The binder covers a mixed surface on acylphosphatase from Pyrobaculum aerophilum: a glycine-containing loop, the start of the helix that follows it, and a strand with its tail near the C terminus.

Target sequence: MEMARAHVFIRGKVQGVFFRQSMKEVAMRNGVKGWVRNRSDGKTVEAVLEGPRDAVMKVLEWARIGPPGARVEDIEVQWEEYKGEFKDFKILPTV

Starting nanobody (VHH): QVQLVESGGGLVQAGGSLRLSCAASGFIFRIEDMGWYRQAPGKEREFVAAIRWSDGNTYYADSVKGRFTISRDNAKNTVYLQMNSLKPEDTAVYYCAVEALDSRNLEEISFYWGQGTQVTVSS

Structure prediction before any mutation:
């Protein structure tokens, strides 16, 4: 099973629509660990996703649409070396 | 613990109006987002409206845009949902939801929601 790590920036109307909570639920349902947070620019949700590659891809596929009320305009994915550093999936404070 | 208390639901004729309220209390360091979901019988919960607490910007599902207005009382940690031009398809349990830093764990944002308030729109 190939393990993967993605550092993700999701831009658009993605804050104030419970995007982070929705991503946490999707990640946990797929066994994906890491974190998600809002950026203080008002436009960006940032995440790190770790897990089996197919599970990470499922979370990314969901993220291209987001929850109802969101409008995702762009998604940037930076693939990184898997570290296995997360025990769960958390929503972090806005930075 | 963070608690959400909804009120204002009830039975109303199609075309009518209702105003929902939700107050958040408990161990709240900072609210980030607060708003409303709804769940009709046999359907999944769906987003209705929310306010981003930092700037007061409002967000609406397409199905309610133009008919519903979300507002807040910042000092009371309270949101309101003014629902106008109600339709039978708006019938649902309406749930208040909040994403907040809990003062007992400042390392992550926690999501809470209330017990719900029933809105029934009859023809």
């Amino acid at each position: 099973m190939e393990m993967a790590r993605a550092h993700v920036f999701i831009r658009g109307k993605v804050q104030g629509v419970f995007f982070r909570q929705s991503m946490k639920e999707v990640a946990m349902r797929n066994g994906v660990k890491g974190w998600v947070r809002n950026r203080s620019d008002g436009k960006t949700v940032e995440a790190v996703l770790e897990g089996p590659r197919d599970a990470v891809m499922k979370v990314l596929e969901w993220a291209r649409i987001g929850p109802p009320g969101a409008r995702v305009e762009d998604i940037e994915v930076q693939w990184e070396e898997y570290k296995g550093e997360f025990k769960d999936f958390k929503i972090l404070p806005t930075v | 613990q963070v608690q959400l208390v909804e009120s204002g639901g009830g039975l109303v004729q199609a075309g009518g109006s209702l105003r929902l309220s939700c107050a958040a209390s408990g161990f709240i360091f900072r609210i980030e987002d607060m708003g409303w979901y709804r769940q009709a019988p046999g359907k999944e919960r769906e987003f209705v409206a929310a306010i981003r607490w930092s700037d007061g910007n409002t967000y609406y599902a397409d199905s309610v845009k133009g008919r519903f207005t979300i507002s807040r009382d910042n000092a009371k940690n309270t949101v309101y949902l003014q629902m106008n031009s109600l339709k039978p398809e708006d019938t649902a349990v309406y749930y208040c939801a909040v994403e907040a830093l809990d003062s007992r764990n400042l390392e992550e944002i926690s999501f809470y929601w209330g017990q719900g308030t029933q809105v029934t729109v009859s023809s």

Numbering is sequential along each chain and follows no antibody scheme. Every structure and effect described here comes from prediction, with no binding measured.

In the starting model, target F18 sits among binder Y37, F47, A50, A97, E99 and F111. Target R20 forms salt bridges with binder E32, D33 and E99. The binder's CDR2 lies along target Q15 to V17, while CDR3 reaches target K90 to P93. This sequence is the first working design, and all substitutions are in the binder.

## Variant 1: E32Y/M34T/L101Q

The E32Y/M34T/L101Q variant is predicted to bind the target worse and is dropped. In CDR1, E32 has a salt bridge to target R20 and a hydrogen bond to target T94, whereas tyrosine only grazes R20. Positions 34 and 101 remain marginal to target F18 and P93, respectively. Binder D33 gains contacts with the target loop, but F47 loses target V17. The missing acid is a plausible cause, though it is not tested alone.

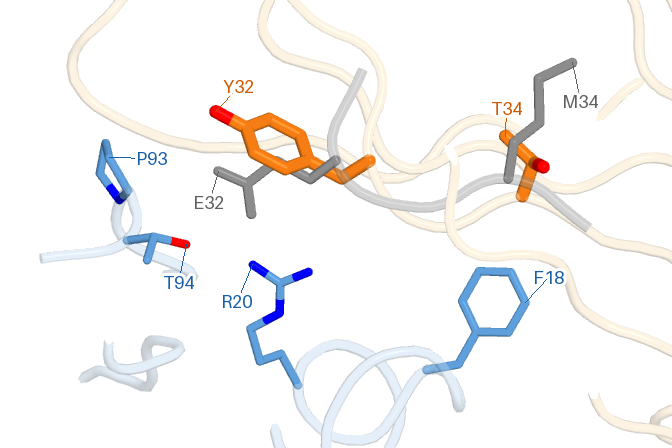
E32Y and M34T near target F18, R20, P93 and T94, with old side chains in gray, new ones in orange and target residues in blue. Only one of the repeated predictions is pictured each time, with dashes for its possible hydrogen bonds; the description keeps to bonds found in a majority of the models.

## Variant 2: I109V

I109V, placed in the working design, leaves predicted binding about where it was and is not kept. This CDR3 residue still pairs its backbone with target I91 and packs against that side chain. The shorter valine loses target P93, while binder E32 gains a hydrogen bond to the backbone of target T94.

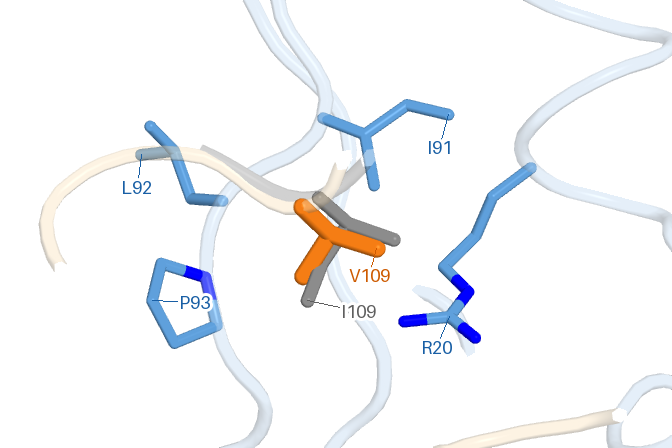
I109V beside target R20, I91, L92 and P93.

## Variant 3: Y59G

Carrying Y59G, the binder outperforms the working design in predicted binding and replaces it. The CDR2 tyrosine packs on target G16 and V17, which glycine hardly reaches. Other contacts appear, however: the backbone of binder T58 hydrogen-bonds to target K13, R52 packs on target Q15, and D33 on target F18. Removing the ring may let CDR2 settle closer to the target loop.

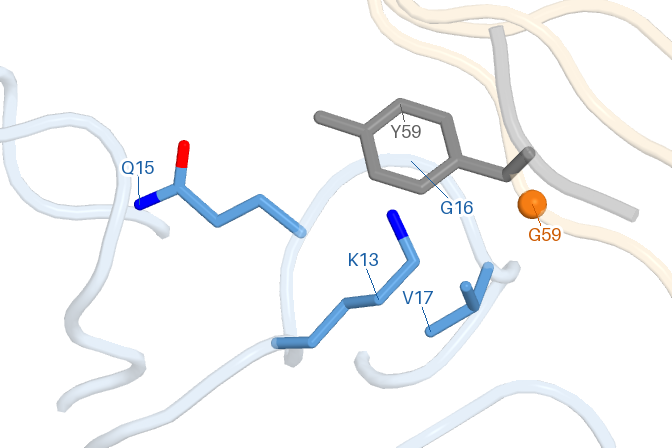
Y59G beside target K13, Q15, G16 and V17.

## Variant 4: R52L/F111Y

If we introduce R52L/F111Y, we see roughly steady predicted binding, and the working design stands. In CDR2, leucine gives up the arginine's hydrogen bonds to target Q15 and G42 but packs on Q15 and G16. In CDR3, tyrosine keeps the phenylalanine's packing on target F18 and Q21. New hydrogen bonds from binder E32, N57 and G59 may offset the losses.

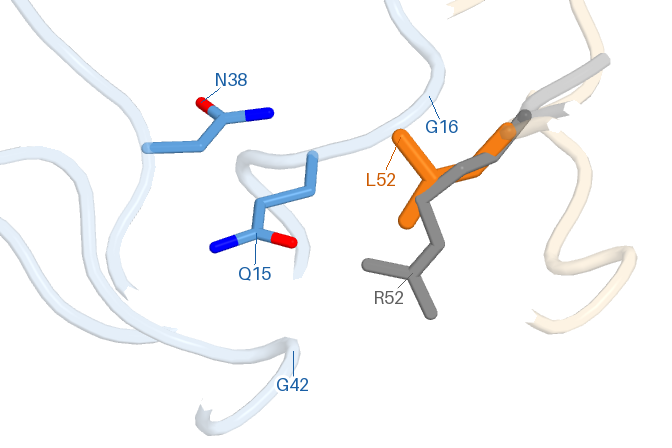
R52L among target Q15, G16, N38 and G42.

## Variant 5: I51T

The modelled interface after I51T is plausibly as stable as before, and the substitution is left out. Both side chains at this CDR2 position are only marginally in contact with target G16, so the added polarity probably has little to act on.

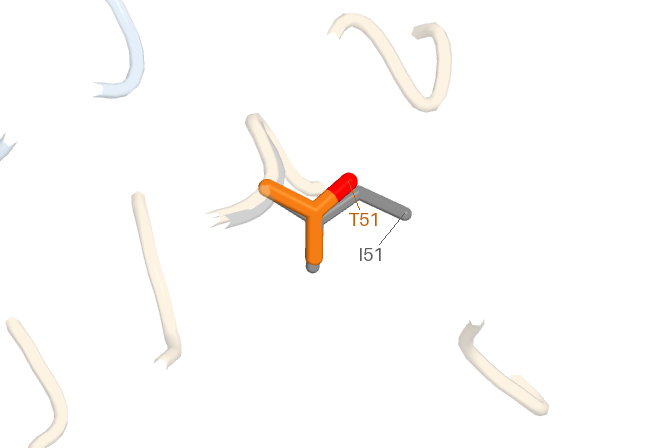
I51T, with no target residue close enough to be drawn.

## Variant 6: F111S

The F111S variant is predicted to bind less well and is set aside. Serine hydrogen-bonds to target Q21 but loses the ring's packing on both Q21 and F18. Since tyrosine keeps that packing in variant 4, a large aromatic surface seems more useful here than a small polar group.

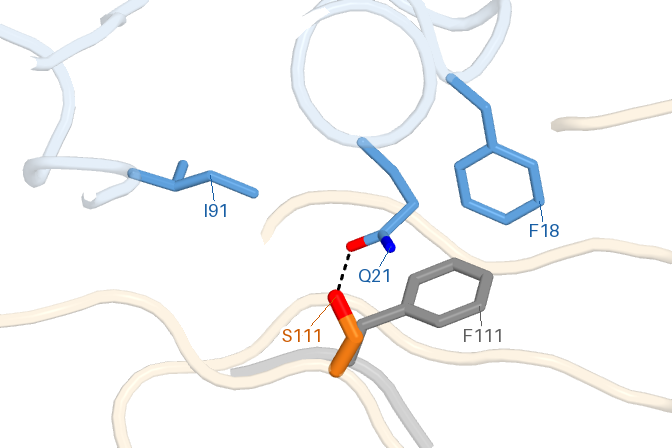
F111S beside target F18, Q21 and I91.

## Variant 7: L101I/I109V

L101I/I109V shifts predicted binding favorably and joins Y59G in the working design. In CDR3, L101 only skims target P93, whereas isoleucine packs against it. V109 now holds both target I91 and P93, and binder E32 gains a hydrogen bond to the target T94 backbone. I109V alone is neutral, so the gain probably comes from L101I or the combination. Two β-branched side chains may fit well around the proline ring.

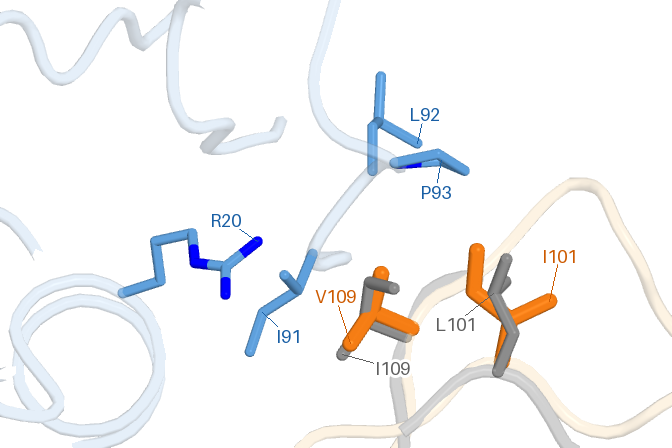
I109V and L101I near target R20, I91, L92 and P93.

## Variant 8: G35R/I101R/F111L

With G35R/I101R/F111L, the binder falls far short of the working design in predicted binding and is discarded. The model cannot place it reliably, so the new contacts are unknown. The substitutions put a large charged residue at position 35 near target F18, replace the hydrophobic partner of target P93, and remove a ring from F18 and Q21. Any of these could contribute.

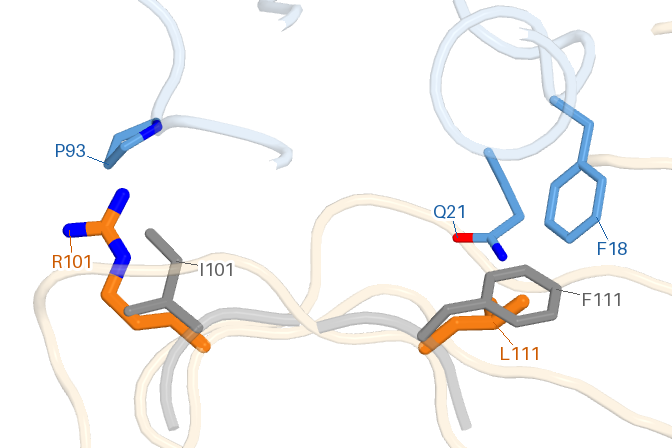
F111L and I101R near target F18, Q21 and P93.

## Variant 9: V109L

If we introduce V109L, the model gives looser binding, so valine stays. Leucine keeps the backbone bond and packing with target I91 but loses P93, and a new salt bridge from binder E108 to target K90 does not compensate. Losing P93 is tolerated in variant 2, so that alone may not explain the result. Leucine's lack of β-branching may also suit this strand pairing less well.

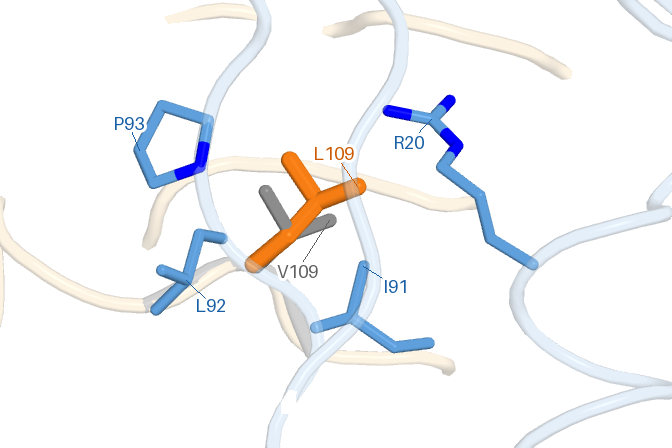
V109L beside target R20, I91, L92 and P93.

## Variant 10: E32R

The predicted interface after E32R is much less stable, and glutamate is retained. E32 packs on target R20, forms a salt bridge with it, and hydrogen-bonds to the side chain and backbone of target T94. Arginine keeps a bond to T94 but sets a positive charge beside R20, and binder I101 loses target P93. This single substitution gives the clearest evidence that charge matters here.

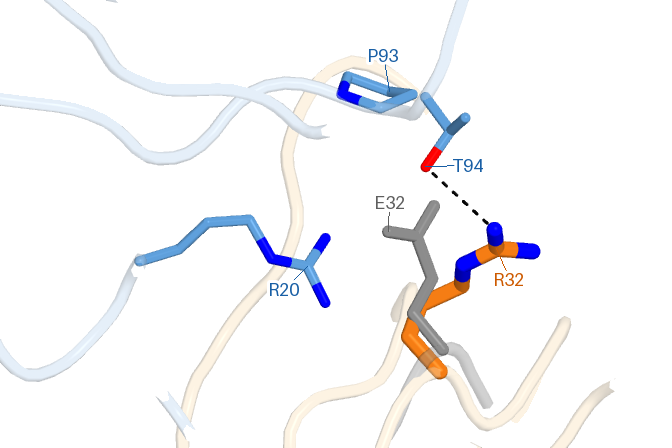
E32R beside target R20, P93 and T94.

## Variant 11: E32D/D33N/I101L

The E32D/D33N/I101L variant is computed to bind worse and is not adopted. The shorter D32 keeps a salt bridge to target R20 but no longer reaches T94. Neutral N33 packs on target G16 and F18 and loses its R20 salt bridge. Binder L101 and V109 both stop packing on target P93, although E108 gains a salt bridge to target K24. With losses at two sites, no single substitution can be blamed.

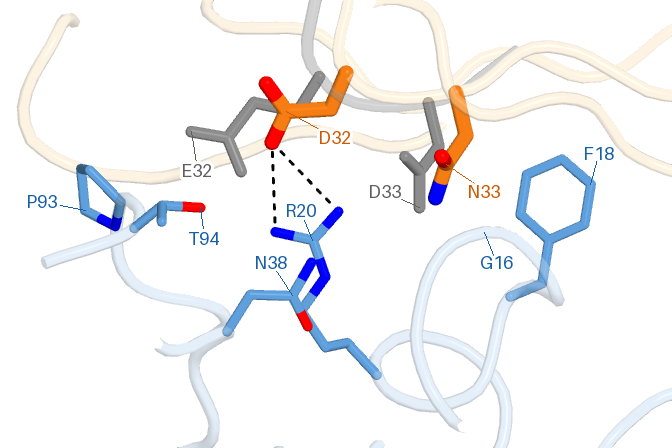
D33N and E32D near target G16, F18, R20, N38, P93 and T94.

## Variant 12: E32N/A97L

E32N/A97L shifts predicted binding sharply for the worse and is rejected. No dependable pose emerges. Asparagine removes the charge that pairs with target R20, and leucine adds bulk where the small CDR3 residue A97 packs on target F18. Lost attraction and crowding are both possible explanations.

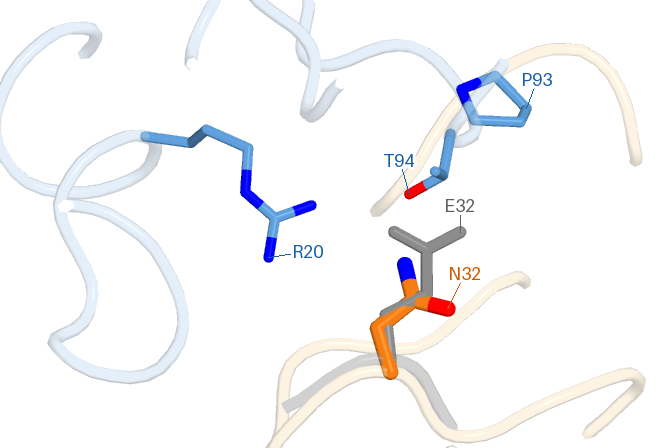
E32N beside target R20, P93 and T94.

## Variant 13: N57S/G59Y/I101L

Carrying N57S/G59Y/I101L, the binder underperforms the working design in the prediction and goes no further. S57 loses the asparagine's slight contact with target K13 and Q15. The restored Y59 packs on target Q15, G16 and V17, but the bond from binder T58 to target K13 and the packing of D33 on target F18 disappear, reversing gains from variant 3. L101 packs on target P93 here, while V109 no longer does. The pattern fits a preference for G59 without isolating it.

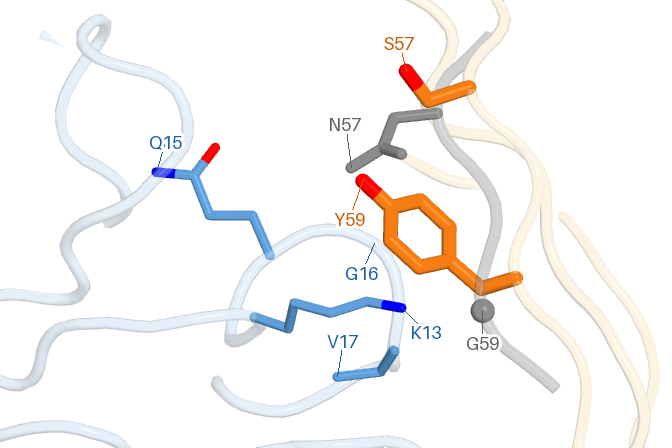
G59Y and N57S near target K13, Q15, G16 and V17.

## Variant 14: F29S/D55G/S110G

If we introduce F29S/D55G/S110G, we see tighter predicted binding, and all three enter the working design. These positions, one in each CDR, make no lasting target contact before or after. The one gain is a backbone hydrogen bond between binder G59 and target G16, which also appears in the neutral variant 4. An effect on loop shape is possible, but the contacts do not explain the improvement.

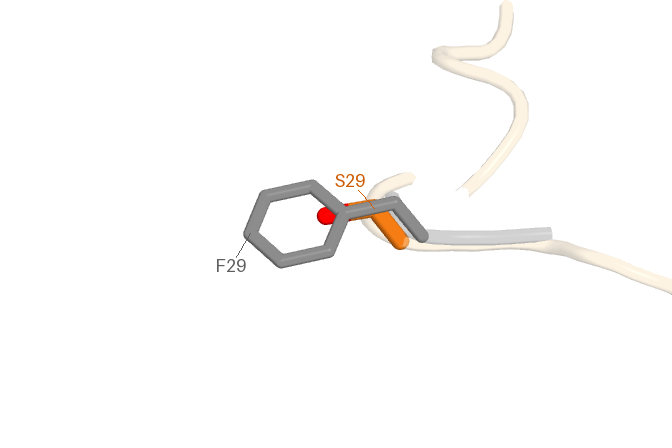
F29S, with no target residue close enough to be drawn.

## Variant 15: G35F/V109Y

The modelled interface after G35F/V109Y is far less stable, and neither substitution is kept. The binder's placement becomes uncertain. One ring replaces a glycine near target F18, and the other replaces the compact valine against target I91 and P93. Either may be too large for its space.

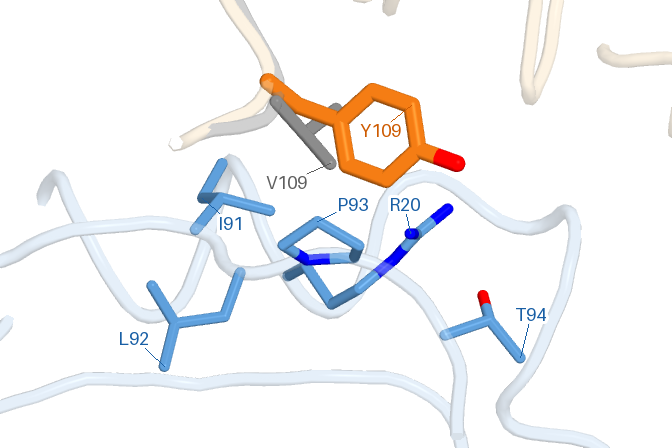
V109Y beside target R20, I91, L92, P93 and T94.

## Variant 16: G35S/E107D

The G35S/E107D variant is predicted to bind far worse and is dropped. S35 has no stable target contact, and CDR3 position 107 remains at the fringe of target L92 and P93. Elsewhere, binder D33 and F47 lose their packing on target F18, as does E32 on R20, while W113 picks up F18 and A50 picks up target G16. Even a small side chain at 35 may disturb the pocket around F18, although E107D cannot be excluded.

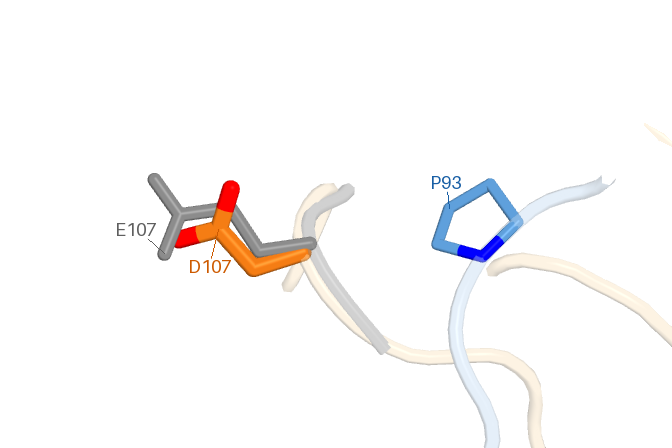
E107D near target P93.

## Variant 17: N57M/E99P

N57M/E99P strongly worsens predicted binding and is not carried forward. The model finds no reliable arrangement of the complex. N57 is peripheral, but CDR3 residue E99 packs on target F18, forms a salt bridge with R20 and hydrogen-bonds to the Q21 backbone. Proline removes the acid and constrains the loop, making it the likelier, though unproven, cause.

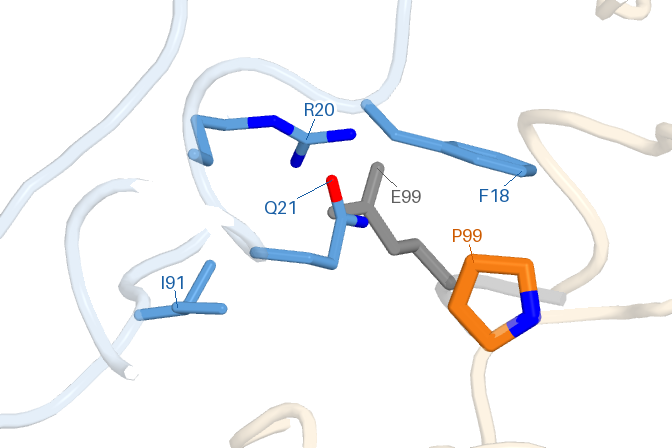
E99P beside target F18, R20, Q21 and I91.

## Variant 18: R52Q

With R52Q, the binder roughly matches the working design in predicted binding, so arginine stays. Glutamine keeps the hydrogen bond to target Q15 but loses the packing against it. Together with variant 4, this suggests that position 52 does not need a positive charge.

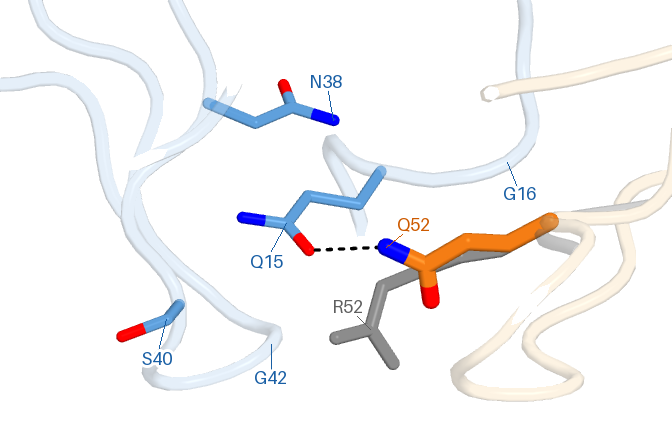
R52Q among target Q15, G16, N38, S40 and G42.

## Variant 19: T58L

If we introduce T58L, predicted binding holds about steady, and the working design is unchanged. Either side chain at this CDR2 position only brushes target K13 and G16. Binder N57 gains packing on target Q15 without a clear benefit.

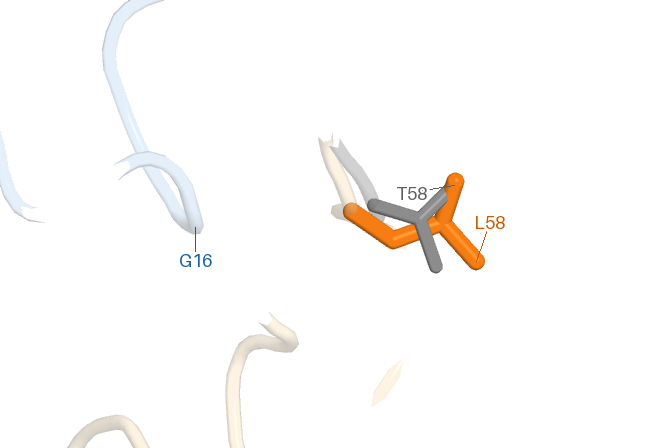
T58L near target G16.

## The resulting design

The best design is variant 14, carrying F29S/D55G/Y59G/L101I/I109V/S110G. It is predicted to bind far better than the starting nanobody, and its interface is modelled with confidence.

Final sequence: QVQLVESGGGLVQAGGSLRLSCAASGFISRIEDMGWYRQAPGKEREFVAAIRWSGGNTGYADSVKGRFTISRDNAKNTVYLQMNSLKPEDTAVYYCAVEAIDSRNLEEVGFYWGQGTQVTVSS

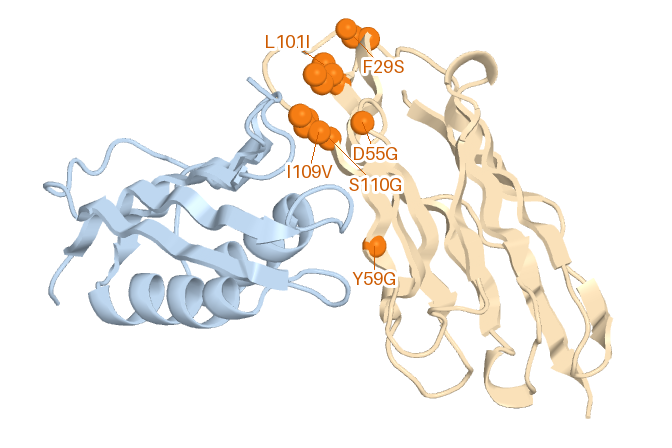
The whole final complex, with the target in pale blue, the binder in pale orange and side chains that differ from the start as orange spheres.

## What the predictions favor

Target F18 and R20 form the center of the modelled interface. Around F18, the predictions favor an aromatic residue at binder position 111, alongside the unvaried Y37, F47 and A50. Keep G35 and A97 small: every variant enlarging either is predicted to bind far worse, though each carries other substitutions. For R20, keep the acids E32, D33 and E99. The evidence is strongest at 32, where glutamate also reaches target T94 and a positive charge is especially costly. Proline at 99 is best avoided.

At target I91 and P93, the predictions favor the compact, β-branched pair I101 and V109, with the backbone of 109 bonded to I91. Avoid leucine at 109, and treat aromatic bulk there with caution.

Along target G16 and V17, glycine at binder 59 is favored over tyrosine, apparently because it permits a close backbone approach. Binder positions 51, 52 and 58 tolerate the substitutions tried. S29, G55 and G110 are favored as a set, for reasons the contacts leave open.